# Antibody variants against TonB from Gluconobacter japonicus

## The target and its site

The target is the energy transducer TonB from Gluconobacter japonicus, and the sequence used may cover only one domain. The site combines a β-strand near the C-terminus with a long loop that carries exposed hydrophobic side chains. The binder is an antibody Fv.

Target sequence: MACVCLMQVLGGFWYFHHQNDSRANRRASINWALTPAMKYPKNLLLRQVQDRVSLTCQVDPTGYAHGCHITDGRYMEFNQTALVFVEHAIFNPALQNGHPVKDDHYTLHINFRVK

Starting Fv: VH: EVQLVESGGGLVQPGGSLRLSCAASGFTLSDSQMNWVRQAPGKGLEWVGEIRHDDPEVTTHYAESVKGRFTISRDDSKNSLYLQMNSLKTEDTAVYYCARVEFAVSGRGSNSLYLDPWGQGTTVTVSS VL: DIVMTQTPLSLSVTPGQPASISCKSSQSLLLNGRNNFFNWVLQKPGQSPQRLIYEASNRASGVPDRFSGSGSGTDFTLKISRVEAEDVGVYYCMQLLELLTFGQGTKLEIK

All structures and binding outcomes here are predictions, with no affinity measurements behind them. Binder residues carry the prefix H: or L: for the heavy or light chain, and residues without a prefix belong to the target. Numbering is sequential along each chain and follows no antibody scheme.

In the starting model, CDR-H3 runs alongside the target strand, with H:Phe103, H:Val105 and H:Gly107 pairing their backbones with the stretch from Asn111 to Val114. H:Glu102 forms a salt bridge with Arg52. CDR-L1 meets the long loop at Trp32 and Ala33, while CDR-H2 lies against Asn25 and Arg27. Each mutant is compared with the parent sequence, meaning the best design up to that point.

## The CDR-H3 tip and the Trp32 patch

Mutating H:Arg108 to Pro makes predicted affinity far lower, and the parent sequence stands. The arginine sits at the tip of CDR-H3 and only grazes Val114. The mutant cannot be placed reliably on the target, so its contacts offer no explanation. Proline restricts the backbone and may disturb the loop in this sequence context.

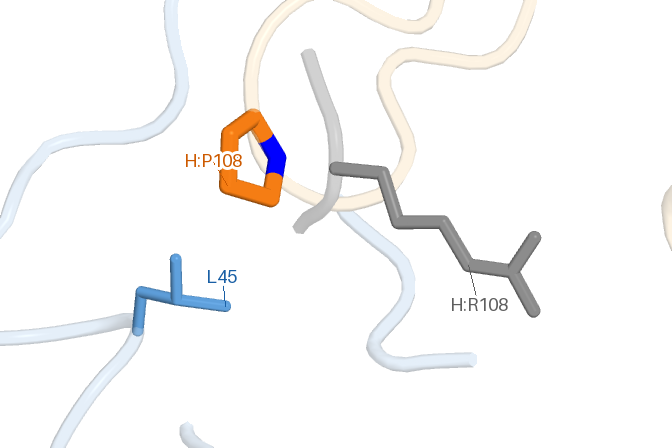
H:Arg108 to Pro, with the old side chain in gray, the new one in orange and target Leu45 in blue. Only one of the repeated predictions is pictured each time, with dashes for its possible hydrogen bonds; the text follows the consensus of the predictions, so the two can differ.

The L:Leu31 to Ser mutant ranks far better and becomes the parent sequence. In CDR-L1, the leucine rests against Ala33, whereas the serine forms a hydrogen bond to the backbone of Trp32. A small hydroxyl side chain probably suits the exposed main chain of this target loop better than a bulky hydrocarbon does.

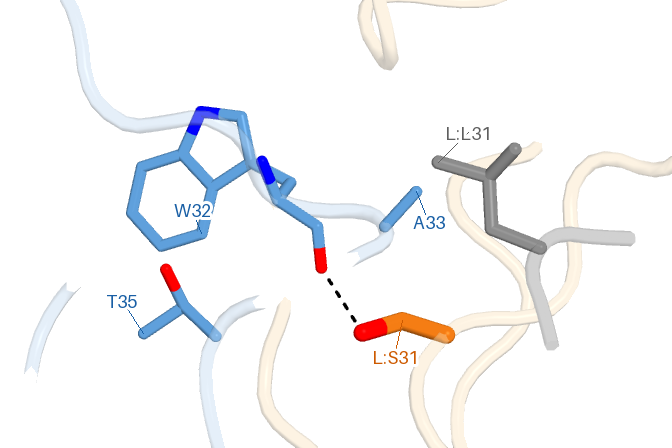
L:Leu31 to Ser, shown with target Trp32, Ala33 and Thr35.

Changing L:Phe37 to Tyr is expected to help, and this mutation is also carried forward. Both rings lie against Trp32, and in the mutant L:Ser31 gains contact with Ala33. The added hydroxyl has no evident hydrogen-bond partner on the target, so the benefit may come from a subtle adjustment of CDR-L1 around the retained aromatic contact.

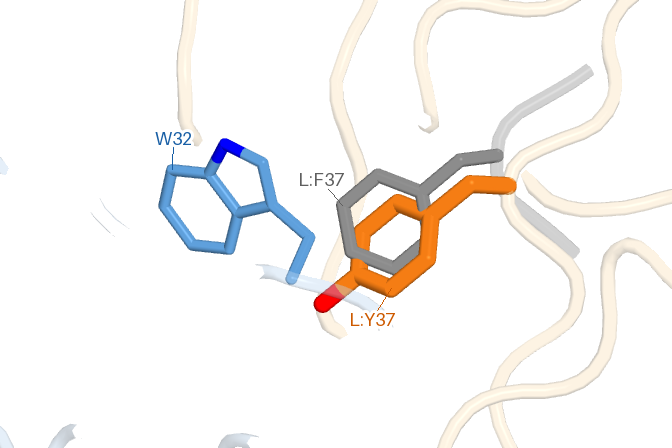
L:Phe37 to Tyr beside target Trp32.

## The surface around Ala37 and Met38

Predicted affinity is far lower for H:Asn111 to Tyr, which is not kept. This CDR-H3 asparagine touches Ala37 and hydrogen-bonds to the backbone of Met38. With tyrosine, the model gives no dependable binding arrangement. A large ring probably cannot fit where the short amide reaches the target main chain.

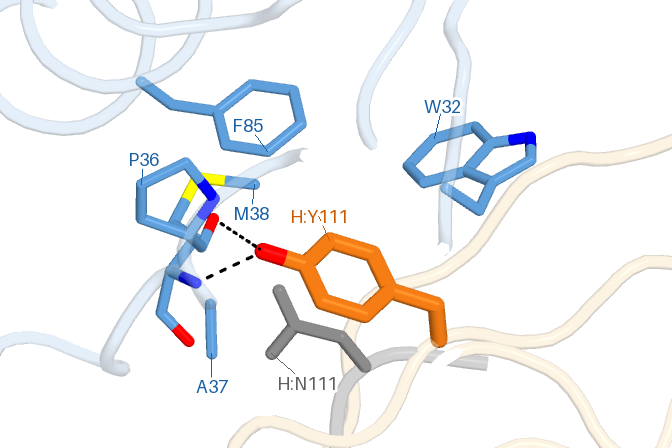
H:Asn111 to Tyr, with target Trp32, Pro36, Ala37, Met38 and Phe85.

H:Val105 to Leu is predicted to be very harmful, so valine stays. Its side chain sits against Met38, Tyr40 and Phe112, while its backbone pairs with target Asn111 and Arg113. Leucine preserves all of this and also reaches Lys39. Neighbouring CDR-H3 residues gain contacts too, although H:Asp31 loses its backbone hydrogen bond to His109. The extra contacts do not make a better design, perhaps because the shorter, β-branched valine fits the space and favors strand geometry.

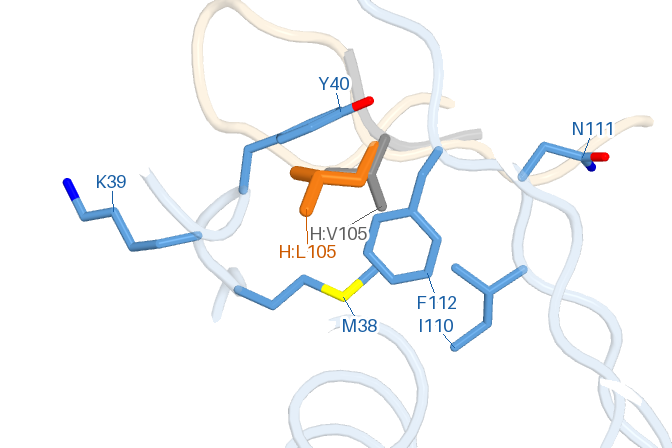
H:Val105 to Leu among target Met38, Lys39, Tyr40 and Phe112.

The L:Asn35 to Tyr mutant ranks far worse and is set aside. The CDR-L1 asparagine makes only marginal contact with Ala37. Tyrosine lies more fully against that residue, but the framework residue L:Tyr54 loses its hydrogen bond to the backbone of Lys115. Accommodating the ring may shift the light chain at a cost that outweighs the local gain.

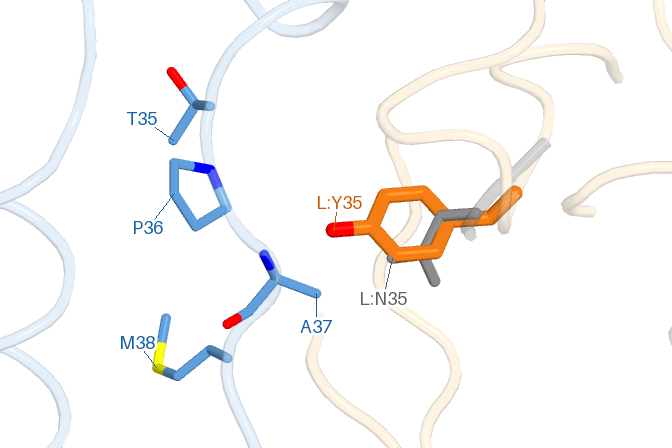
L:Asn35 to Tyr next to target Thr35, Pro36, Ala37 and Met38.

## CDR-H2 and the CDR-H3 tip

H:His53 to Trp is predicted to be harmless but offers no advantage, leaving the parent sequence unchanged. The histidine in CDR-H2 leans on Arg27. Tryptophan instead hydrogen-bonds to the backbone of Thr107, and H:Asp54 picks up a backbone hydrogen bond to Arg27. The exchanged interactions appear to be of similar value.

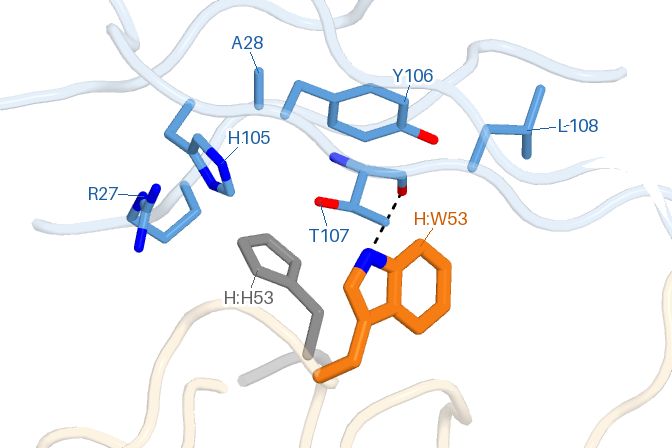
H:His53 to Trp, with target Arg27, Ala28 and the stretch from His105 to Leu108.

H:Arg108 to Pro, now made alongside L:Ser31 and L:Tyr37, gives higher predicted affinity and enters the parent sequence. Where arginine only brushes Val114, proline forms a main-chain hydrogen bond with Tyr40, necessarily through its carbonyl because it has no amide hydrogen. H:Ser106 gains a hydrogen bond to the backbone of Arg113 as H:Gly107 loses its own, and both H:Ser106 and L:Tyr54 settle against Lys115.

Proline may hold the loop in a shape that suits these contacts. The same mutation ranks far worse in the starting Fv, which differs only at the two CDR-L1 positions. Its predicted value therefore depends on context, although the contacts do not show why.

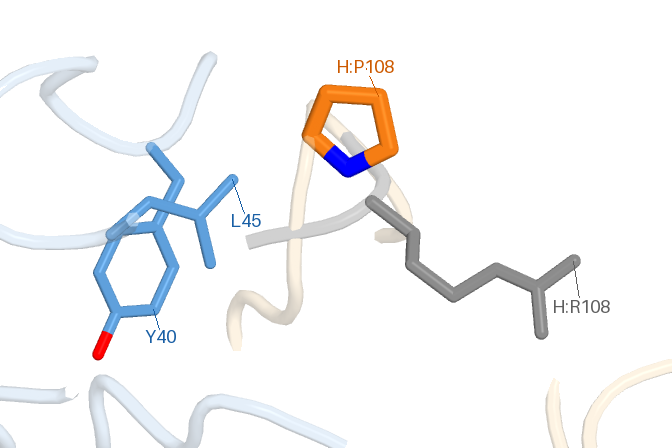
H:Arg108 to Pro near target Tyr40 and Leu45, with the previous binder laid onto the new pose.

## The target loop from Arg27 to Trp32

Mutating L:Tyr37 to Asp is expected to hurt greatly, and tyrosine is retained. The ring's contact with Trp32 disappears, and aspartate finds no stable partner on the target. H:His53 and H:Val58 also come away from Arg27, and H:Ser106 loses its bond to Arg113. A short, charged side chain is probably a poor substitute for an aromatic surface against the indole.

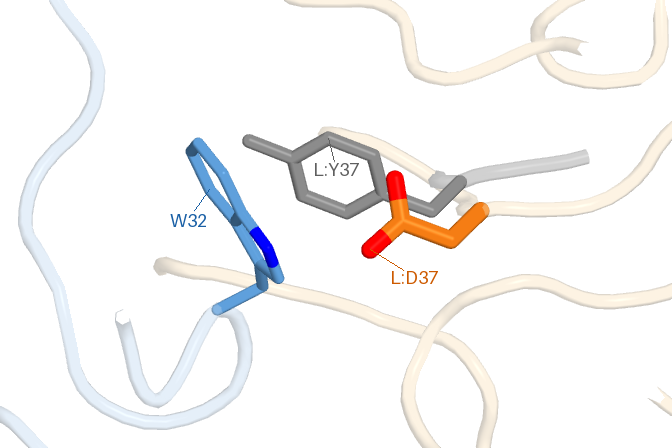
L:Tyr37 to Asp beside target Trp32.

With H:Arg52 changed to Lys, predicted affinity is about the same, and the mutation is not adopted. Either side chain lies at the fringe of the interface, just within reach of Ser29. Nearby, Arg27 loses contact with H:His53 and H:Val58 but gains a hydrogen bond with the H:Asp54 backbone. This part of CDR-H2 seems to tolerate a swap that preserves charge.

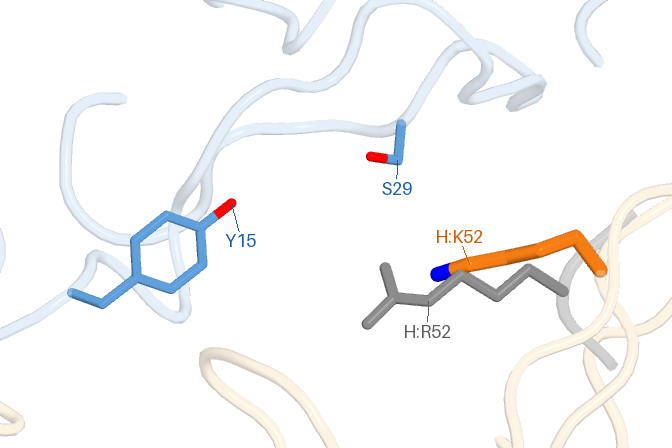
H:Arg52 to Lys, shown with target Tyr15 and Ser29.

## CDR-H3 and neighbouring CDR-L1

H:Val105 to Leu, repeated with H:Pro108 in place, again ranks far worse and is dropped. Valine in the parent sequence still contacts Met38, Tyr40 and Phe112 and pairs with the target strand, but this time the mutant yields no trustworthy complex. The result in both backgrounds supports a narrow preference for side-chain shape here.

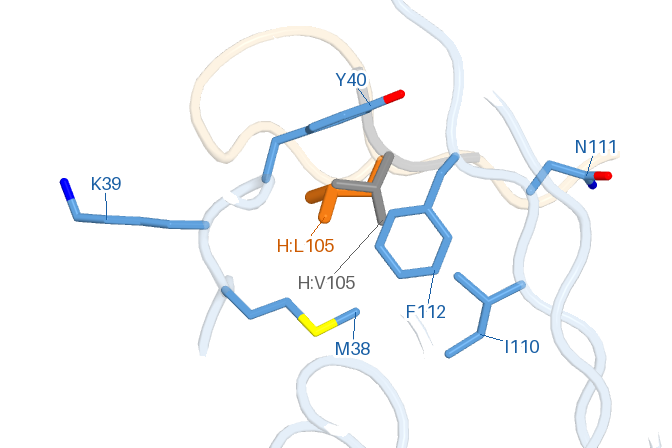
H:Val105 to Leu, with target Met38 to Tyr40 and Ile110 to Phe112.

Predicted affinity is lower for H:Pro108 to Leu, so proline remains. The main-chain bond to Tyr40 is lost, and leucine, like the original arginine, scarcely reaches Val114. H:Gly107 regains its pairing with Arg113, H:His53 moves from Arg27 to Thr107, and H:Val58 also leaves Arg27. A close approach between the like charges of H:Arg100 and target Arg52 is relieved, without rescuing the mutant. This suggests that proline contributes through backbone shape more than hydrophobicity in this background.

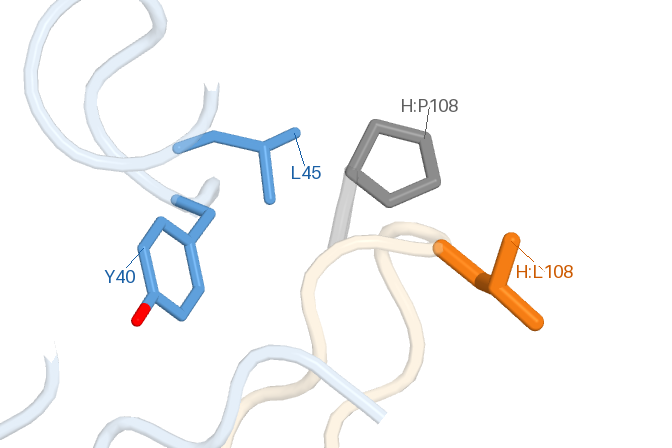
H:Pro108 to Leu near target Tyr40 and Leu45.

L:Tyr37 to Glu is predicted to be strongly harmful and is not carried forward. Although longer than aspartate, glutamate also gives up the Trp32 contact and makes no lasting one in its place. The bond between H:Pro108 and Tyr40 is lost, as are the contacts of L:Tyr54 with Lys115 and H:His53 with Arg27. A new salt bridge from H:Glu102 to Arg113 and a hydrogen bond from H:His53 to Thr107 do not compensate. Together, the acidic mutants point to a preference for an uncharged ring here.

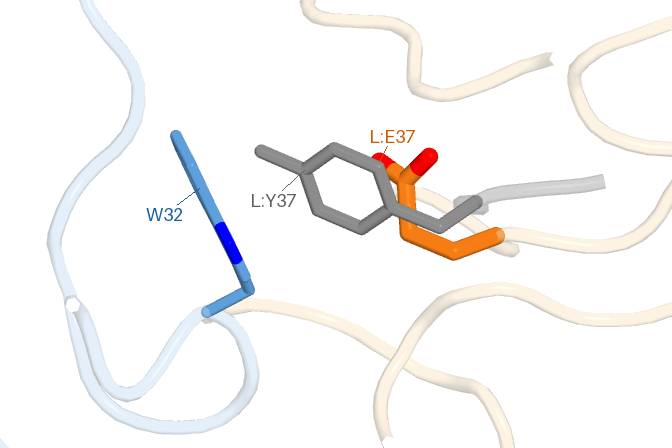
L:Tyr37 to Glu beside target Trp32.

The H:Gly109 to Trp mutant ranks worse, and the parent sequence keeps glycine. Glycine only skims Met38, Lys39 and Tyr40, whereas tryptophan lies across Ala37, Met38 and Lys39. H:Pro108 also reaches Leu45, and L:Ser31 gains hydrogen bonds to the backbones of Trp32 and Ala33. However, H:Gly107 no longer pairs with Val114, H:Ser106 leaves Lys115 and H:Val58 leaves Arg27. The bulky ring may draw CDR-H3 toward the target loop and away from the end of the strand.

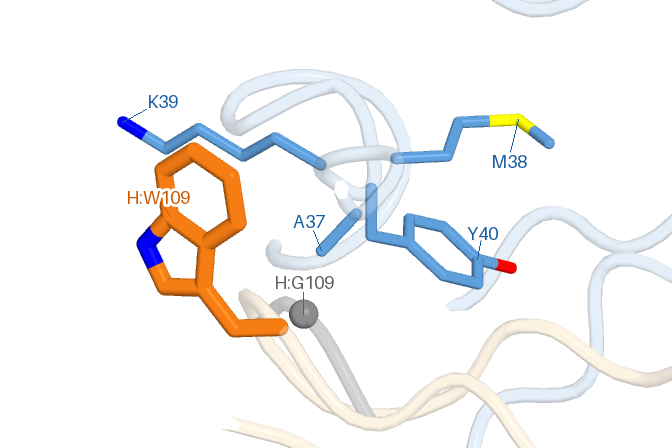
H:Gly109 to Trp, with target Ala37, Met38, Lys39 and Tyr40.

## The whole interface

The best design combines L:Leu31 to Ser, L:Phe37 to Tyr and H:Arg108 to Pro. Its predicted affinity is far higher than that of the starting Fv, and its interface is modelled with confidence.

Final Fv: VH: EVQLVESGGGLVQPGGSLRLSCAASGFTLSDSQMNWVRQAPGKGLEWVGEIRHDDPEVTTHYAESVKGRFTISRDDSKNSLYLQMNSLKTEDTAVYYCARVEFAVSGPGSNSLYLDPWGQGTTVTVSS VL: DIVMTQTPLSLSVTPGQPASISCKSSQSLLSNGRNNYFNWVLQKPGQSPQRLIYEASNRASGVPDRFSGSGSGTDFTLKISRVEAEDVGVYYCMQLLELLTFGQGTKLEIK

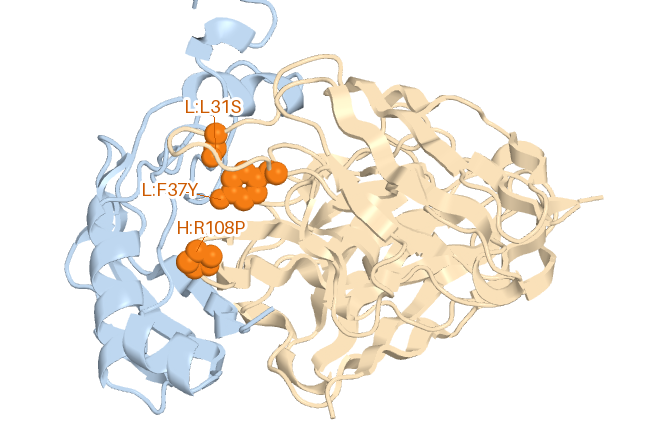
The final complex, with the target in pale blue, the binder in pale orange and the side chains that differ from the start as orange spheres.

The predictions favor a CDR-H3 that pairs its backbone with the target from Asn111 to Val114 and covers the adjoining hydrophobic surface. Valine is preferred to leucine at H:105, a short amide to tyrosine at H:111, and glycine to tryptophan at H:109. Proline is favored at H:108 in the background that carries both CDR-L1 mutations. H:Phe103, against Trp32, Met38, Phe85 and Ile110, and H:Glu102, paired with target Arg52, also look central, though no mutant tests them.

On the light chain, the models favor a small polar residue at L:31 and an aromatic ring at L:37 against Trp32, with tyrosine ahead of phenylalanine. The CDR-H2 mutations examined make little difference. The predictions argue against acidic side chains at L:37 and against added bulk facing Ala37 to Tyr40, where larger residues rank worse even when they add contacts.